User: The target is a quercetin dioxygenase-like cupin family protein from Roseateles.

Target sequence: MALTHAKHGQLIDLAPLADGSTDSPSTSLIKTEQLQLIHMVLHAGQRMPQHKVAGELVLQCLAGRVRLQMPGTEQPLAAGQLTVLRAGEPHAVLAEQDSCVLLTLLLPAH

Starting antibody Fv: VH: QVQLVQSGAEVKKPGSSVKVSCKASGGTFSPLIISWVRQAPGQGLEYLGYIAVISSAPRYNQKFKGRVTITADKSTSTAYMELSSLRSEDTAVYYCARSNSGDYMHVSLAYWGQGTMVTVSS VL: DVVMTQSPLSLPVTLGQPASISCRSSQSLLDPFFNNILYWFQQRPGQSPRRLIYKASNRASGVPDRFSGSGSGTDFTLKISRVEAEDVGVYYCMQSLHFPPTFGQGTKLEIK

Predicted structure:
């Protein structure tokens, strides 16, 4: 059974995601040929391990606080903040508290 | 490679509590997520909860909410699971298990302790 | 809670023959990164469980290549290409996409 994505033009309500609800697992909200939106849920102390994505990546903290860990640097990303990572840039995400992060992944044509 | 060594077998009366220890050795403790799983005699596996050591944040299976407490002591590299209000149905082998660093988003139970038999008898 | 259903529950096998164990979940185990959050464990008699397969199809370190995992979404399979005497034990699947992690009932593999 496959996850149900939103369709083009269908509204995705972020208000429930931004209120800090952490009971649901991470989910893909929409995937097109050019991008994917992911609601990422991390509980306190959980870590998305270091990885790379092929396209540019926007990380937007909707609730809570995470640490963005990259080679040689580490910075906090709190609710209301976002950052953009270059294609292929290694990163990991550690939740300091229960957190919700919206990921926007740009998908290369190939 | 981090090894997990658990405390010895225990015999308990109904209504009492038990606290099982799980000592990590041979590696770094703070990045671990330590889970607890039990197995009643002749039965399958049942998940109790975990602690994320770096934040000291536990998370519990709701079926055990109010009876189970999971903690970690970073100074001794030891995790603990305490189960209160014991019943005969709690007789089981209790395992601790850890995730590998690459699986921290999801519980993966990559490496297991040797198990601790807890017998609850009247 | 996500229900994990294994089939068969008892699996007698002749040495050297293949074995196959099915695991079905009541919900999809596919995460947003296209990983299937499904694990296989082996528990030999009198021992702790040992992880065999992580994320549906990846063999854990030290696991012989006669073990393989496959499947996606809700249907998963563990295969042993040629059963050896040391493979006797109980096999469990586990999902951990949906908290709490839940296990299948177990499949007892025996040599006929």
């Amino acid at each position: 059974m496959a996850l149900t994505h939103a369709k083009h033009g269908q509204l995705i309500d972020l208000a429930p995601l931004a209120d800090g609800s952490t009971d649901s697992p991470s989910t893909s909200l929409i995937k097109t040929e050019q991008l994917q939106l992911i609601h990422m849920v991390l509980h306190a102390g959980q870590r998305m391990p270091q990885h790379k994505v092929a396209g540019e990546l926007v990380l937007q903290c909707l609730a809570g606080r995470v640490r963005l860990q990259m080679p040689g640097t580490e910075q906090p990303l709190a609710a209301g903040q976002l950052t953009v990572l270059r294609a292929g840039e290694p990163h990991a995400v550690l939740a300091e508290q229960d957190s919700c992060v919206l990921l926007t992944l740009l998908l290369p044509a190939h | 490679q981090v090894q997990l060594v658990q405390s010895g077998a225990e015999v308990k009366k109904p209504g009492s509590s038990v606290k099982v220890s799980c000592k990590a050795s041979g590696g770094t403790f703070s990045p671990l997520i330590i889970s607890w799983v039990r197995q009643a005699p002749g039965q399958g596996l049942e998940y109790l909860g975990y602690i994320a050591v770096i934040s000291s944040a536990p998370r519990y299976n709701q079926k055990f909410k109010g009876r189970v407490t999971i903690t970690a002591d970073k100074s001794t590299s030891t995790a603990y699971m305490e189960l209160s209000s014991l019943r005969s149905e709690d007789t089981a082998v209790y395992y601790c298990a850890r995730s590998n660093s690459g699986d921290y988003m999801h519980v993966s139970l990559a490496y297991w302790g040797q198990g601790t038999m807890v017998t609850v008898s009247s | 809670d996500v229900v994990m259903t294994q089939s068969p529950l008892s699996l007698p096998v002749t040495l050297g023959q293949p074995a196959s164990i099915s695991c079905r979940s009541s919900q999809s185990l596919l995460d947003p990164f296209f990983n299937n959050i499904l694990y296989w464990f082996q528990q030999r008699p009198g021992q702790s469980p040992r992880r065999l397969i992580y994320k549906a199809s990846n063999r854990a370190s030290g696991v012989p290549d006669r073990f393989s995992g496959s499947g996606s979404g809700t249907d998963f399979t563990l295969k042993i290409s040629r059963v050896e005497a040391e493979d006797v034990g109980v096999y469990y699947c586990m999902q951990s996409l949906h908290f709490p992690p839940t296990f299948g009932q177990g499949t007892k593999l025996e040599i006929k």

All structures here are computer models, and their effects on binding are predicted rather than measured.

What happens in the first round, with H:M105→V and L:F33→V?

Reply: Predicted affinity falls sharply. H: and L: mark the antibody's heavy and light chains, each numbered sequentially, and target residues have no prefix. Originally, H:M105 packs against M40, L42 and M48, and L:F33 against I38 and L103. The variant cannot be placed reliably, perhaps because valines are too short to reach these hydrophobic residues. The start remains the template, the best design so far.

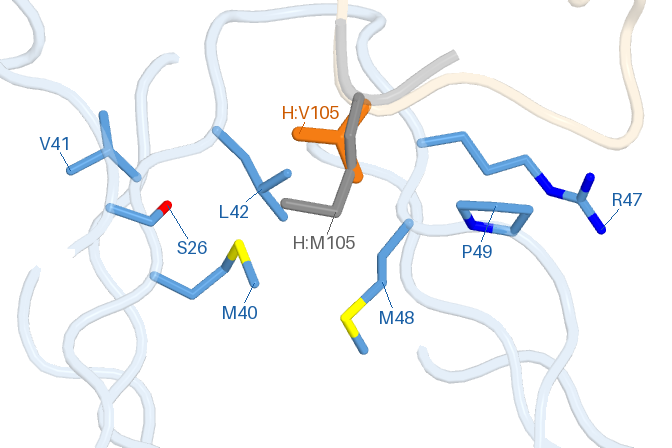
H:M105→V, with the old side chain gray, the new one orange, and target residues including M40, L42 and M48 blue. Dashes in these pictures mark polar contacts in a single prediction; some don't hold up in repeat predictions, and the text doesn't count them.

User: What about H:P31→D with H:D103→K?

Reply: That is a predicted gain, and both mutations enter the template. Neither old residue has a steady target contact, whereas H:D31 grazes R47 and H:K103 grazes P49. An acid near the positive R47 plausibly helps, although contacts also shift elsewhere and neither mutation can be credited alone.

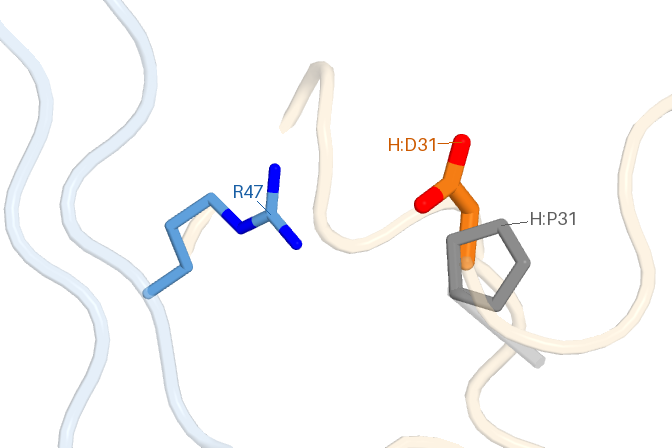
H:P31→D beside the target's R47.

User: How do H:R59→I and L:F34→L fare?

Reply: They bring a large predicted loss. In the template, H:R59 hydrogen-bonds to H43 and rests against it, while L:F34 only brushes K31. No dependable arrangement emerges for the variant. Isoleucine's side chain cannot make that hydrogen bond, which may contribute.

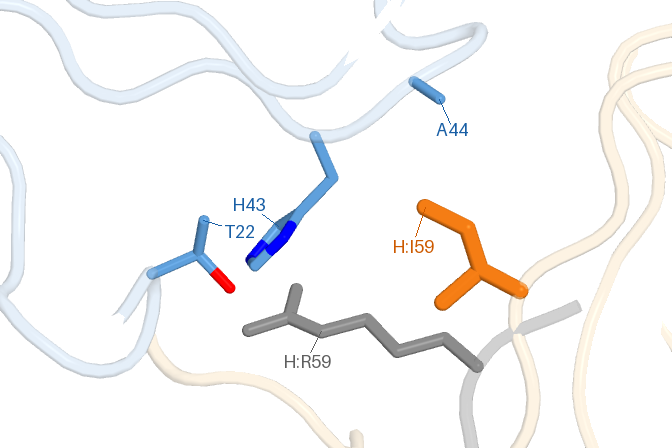
H:R59→I with target residues T22, H43 and A44.

User: And L:P32→S together with L:F34→Q?

Reply: Predicted affinity drops steeply. L:P32 lies against S26, T27 and I38, and L:F34 is at the edge of K31. The modelled complex becomes uncertain after the mutations. Proline's rigid ring may both shape CDR-L1 and supply packing that serine cannot.

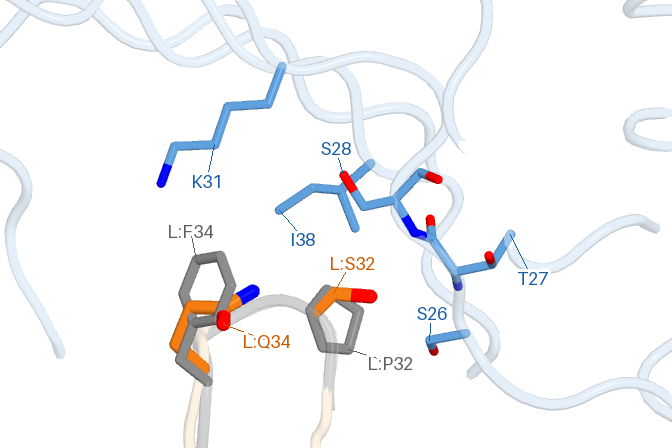
L:P32→S and L:F34→Q near the target's S26, T27, K31 and I38.

User: What comes of H:Y50→A and L:F99→S?

Reply: The result is a predicted loss. H:Y50's faint contact with H43 disappears, although L:S99 sits more snugly against D23 than the phenylalanine does. These small changes explain little, but removing two aromatic rings might leave the binding loops less well supported.

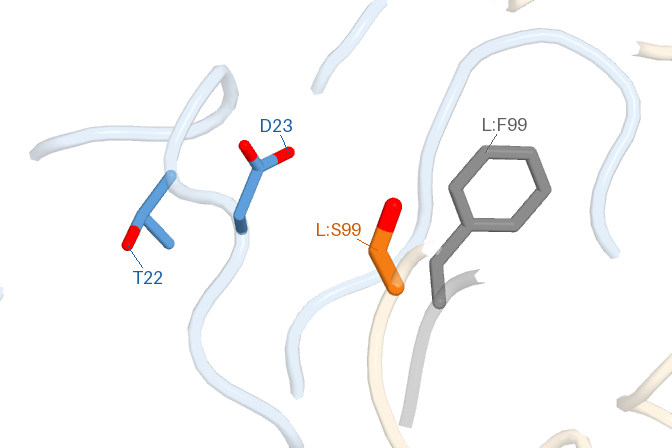
L:F99→S beside the target's T22 and D23.

User: Suppose the round pairs H:R59→T with L:F99→K.

Reply: A large predicted loss follows. Lysine might seem suited to D23, which L:F99 skims, but the variant has no trustworthy placement to show such a pairing. Threonine is probably too short to reproduce H:R59's hydrogen bond and packing with H43.

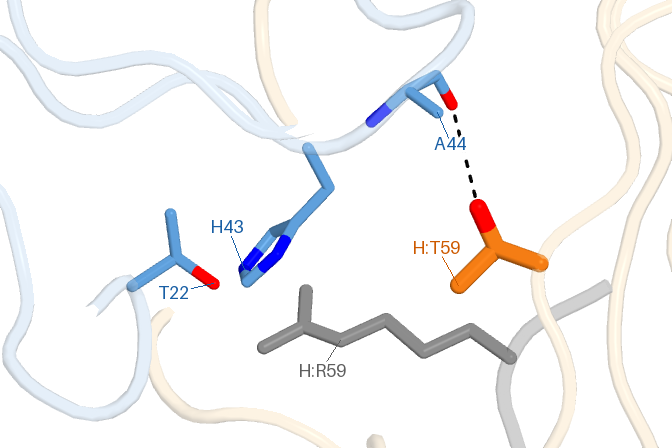
H:R59→T with the target's T22, H43 and A44.

User: What do H:S55→Y and H:Y104→D do?

Reply: Predicted affinity rises, making this the new template. H:S55 hydrogen-bonds to the backbone of G45, and tyrosine trades that bond for broad packing across G45, L94, A95 and E96. H:104 touches R47 and P49 only lightly with either side chain. The ring's added coverage is a plausible reason, though the aspartate may contribute too.

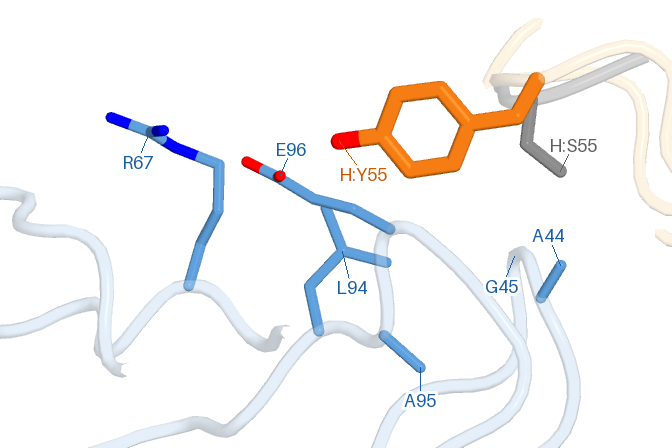
H:S55→Y with target residues G45, L94, A95 and E96.

User: How about H:I54→E plus H:M105→E?

Reply: This pair gives a predicted loss. H:54 exchanges packing against G45 and L94 for a salt bridge with R67. H:105 keeps its backbone hydrogen bond to Q46, but now leans on P49 instead of L42, Q46, R47 and M48. The new polar contacts apparently fail to repay the lost packing and the cost of drawing charges out of water.

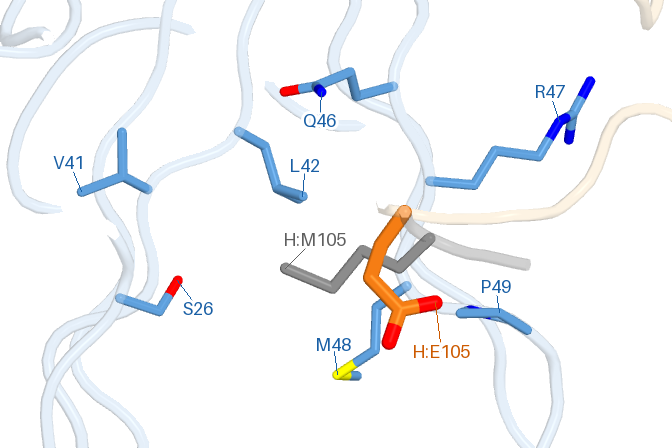
H:M105→E among the target's L42, Q46, R47, M48 and P49.

User: Where do H:S101→W and L:F34→H lead?

Reply: Predicted affinity falls. Tryptophan packs against G45 and Q46, where serine makes only glancing contacts nearby, and L:H34 replaces packing against K31 with a hydrogen bond. However, H:I54 loses L94, H:Y55 loses A95 and H:M105 loses R47, suggesting that the added bulk unsettles its neighbours.

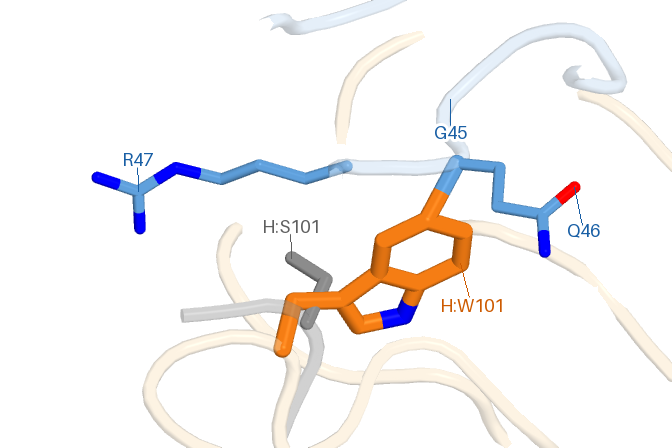
H:S101→W next to the target's G45, Q46 and R47.

User: What is the effect of H:D31→Y and L:L97→I?

Reply: It is a predicted loss. H:D31's light contact with R47 vanishes with tyrosine, and L:L97's packing against P25 dwindles to a graze with isoleucine. Losing the negative charge near R47 and changing the branching beside P25 could both matter.

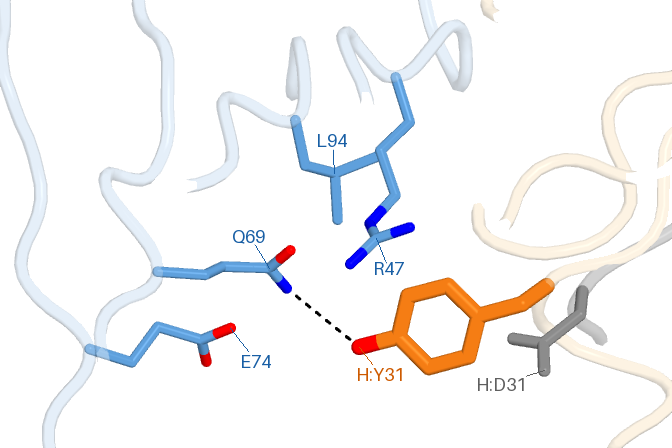
H:D31→Y with target residues R47, Q69, E74 and L94.

User: And H:D31→L with L:P32→R?

Reply: Predicted affinity falls a long way, and the model finds no convincing complex. In the template, L:P32 fits against S26, T27, S28 and I38, with a backbone hydrogen bond to Q36. A long, charged arginine probably fits poorly there, while leucine removes the acid near R47.

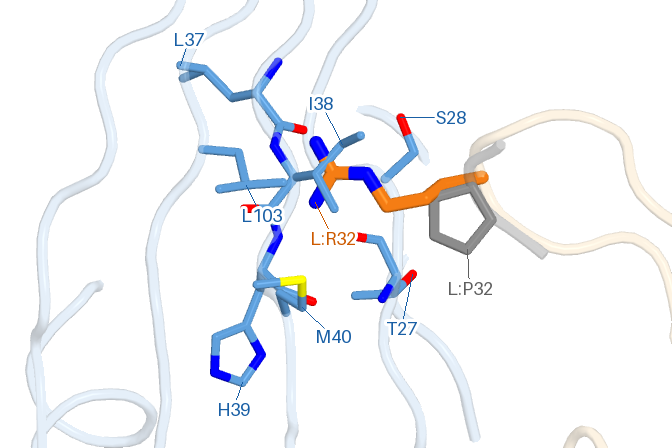
L:P32→R laid onto the template's pose, near the target's T27, S28, I38 and M40.

User: How does a round of H:Y55→M and L:F34→G turn out?

Reply: Predicted affinity is about unchanged, so the template stays. Methionine retains G45 and E96 but gives up L94 and A95, and glycine loses the contact with K31. Elsewhere, L:L97 slips off P25 while H:D31 gains a salt bridge with R47, which may offset the losses. The ring at L:34 appears dispensable.

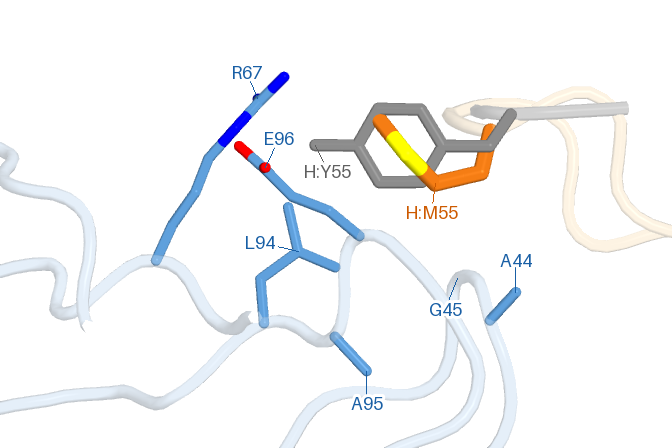
H:Y55→M with the target's G45, L94, A95 and E96.

User: What happens with H:R59→L and H:M105→V?

Reply: The predicted loss is large. Leucine still rests against H43 but lacks arginine's hydrogen bond. Valine keeps the backbone bond to Q46 and contacts with R47 and M48, yet no longer packs against L42 or Q46. This suggests that hydrophobicity is not enough, and that reach and hydrogen bonding also count.

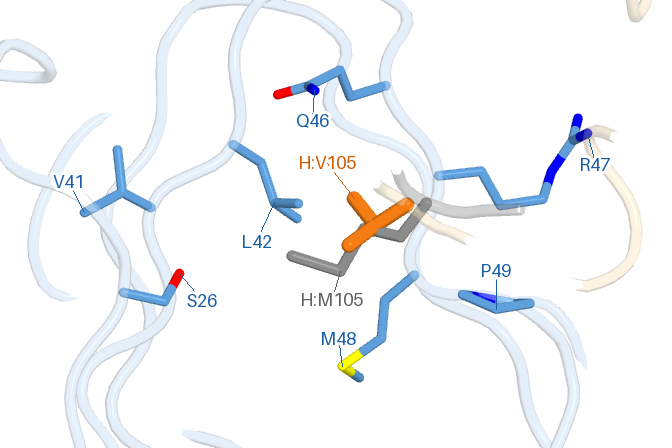
H:M105→V among target residues L42, Q46, R47 and M48.

User: What about H:A57→I alongside L:F33→V?

Reply: Predicted affinity plunges. In the template, H:A57 sits against A44, and L:F33 covers I38, M48 and L103. The variant's position is too uncertain to read contacts from. Isoleucine may crowd A44, and valine probably leaves the hydrophobic patch underfilled.

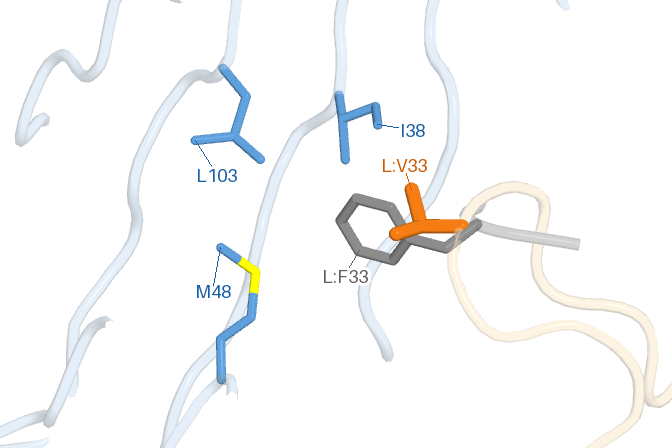
L:F33→V overlaid on the template's pose, with the target's I38, M48 and L103.

User: How do L:F34→D and L:A60→S compare with the template?

Reply: They yield a predicted gain, and both are carried forward. L:D34 touches K31 more lightly than phenylalanine does, but its charge may suit the lysine. L:60 has no steady target contact before or after. Elsewhere, H:R59 gains a salt bridge with D23 and H:M105 regains M40, while some contacts lapse, including L:P32's bond to Q36. The benefit may therefore be partly indirect.

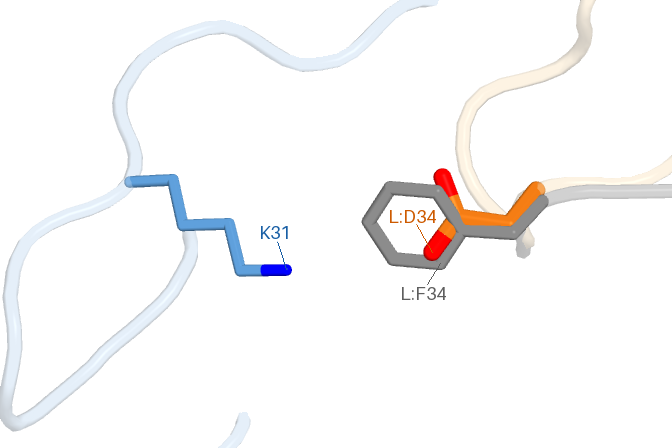
L:F34→D beside the target's K31.

User: What follows from H:S101→Y and H:K103→R?

Reply: Predicted affinity declines. Serine only skims G45, R47 and P49, whereas tyrosine packs against R47 and L94. H:103 brushes P49 either way. The backbone of H:G102 gains a hydrogen bond to R47, but H:I54 loses G45. As with tryptophan, a large ring at H:101 may disturb the fit of CDR-H2.

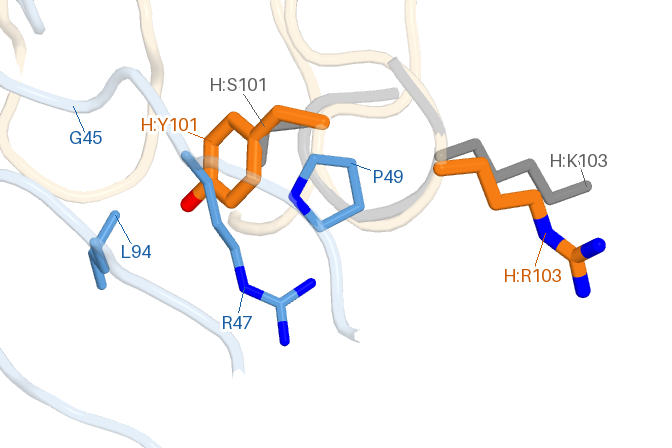
H:S101→Y and H:K103→R with target residues G45, R47, P49 and L94.

User: And H:A52→N combined with H:A57→W?

Reply: There is a heavy predicted loss. The alanines lie against G45 and A44, respectively. Asparagine adds a hydrogen bond to G45's backbone, and tryptophan spreads over A44, G45, L94, A95 and E96. Meanwhile, H:I54 loses G45 and L94, and H:Y55 loses A95. The larger residues seem to displace neighbours that already fit this surface.

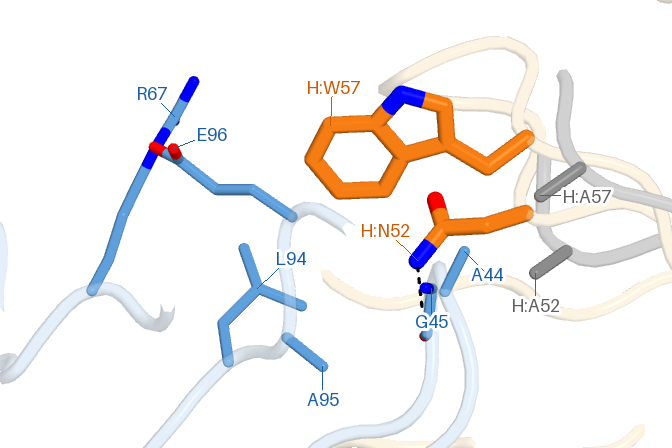
H:A57→W and H:A52→N near the target's A44, G45, L94, A95 and E96.

User: Which design ranks highest overall, and what does this target want from a binder?

Reply: The best design carries H:P31→D, H:S55→Y, H:D103→K, H:Y104→D, L:F34→D and L:A60→S. It shows a large predicted gain over the start, with a confidently modelled interface.

Its sequence is: VH: QVQLVQSGAEVKKPGSSVKVSCKASGGTFSDLIISWVRQAPGQGLEYLGYIAVIYSAPRYNQKFKGRVTITADKSTSTAYMELSSLRSEDTAVYYCARSNSGKDMHVSLAYWGQGTMVTVSS VL: DVVMTQSPLSLPVTLGQPASISCRSSQSLLDPFDNNILYWFQQRPGQSPRRLIYKASNRSSGVPDRFSGSGSGTDFTLKISRVEAEDVGVYYCMQSLHFPPTFGQGTKLEIK

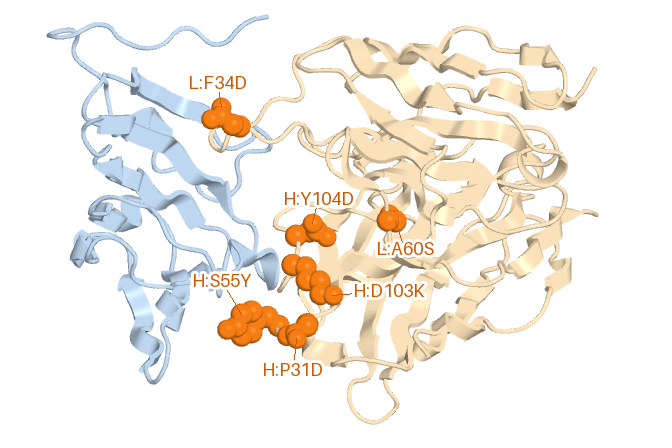
The whole final complex, with the target pale blue, the binder pale orange and side chains that differ from the start as orange spheres.

Because the mutations come in pairs, preferences at single positions are inferences. The predictions favor a hydrophobic centre: a long, uncharged H:M105 reaching M40, L42 and M48 while its backbone bonds to Q46, an aromatic L:F33 on I38, M48 and L103, and a compact L:P32 against S26 to S28 and I38. They also favor arginine at H:59, which engages both H43 and D23. Every round that replaces one of these residues brings a predicted loss.

Around that centre, the predictions favor hydrophobic H:I54 on G45 and L94, a sizeable residue such as tyrosine at H:55 near L94 to E96, and L:L97 and L:H98 against P25. Acids appear to suit H:31, which forms a salt bridge with R47, and L:34, near K31.

They disfavor shortening or charging the hydrophobic anchors, and enlarging H:A52, H:A57 or H:S101, where new contacts tend to come at the expense of existing ones.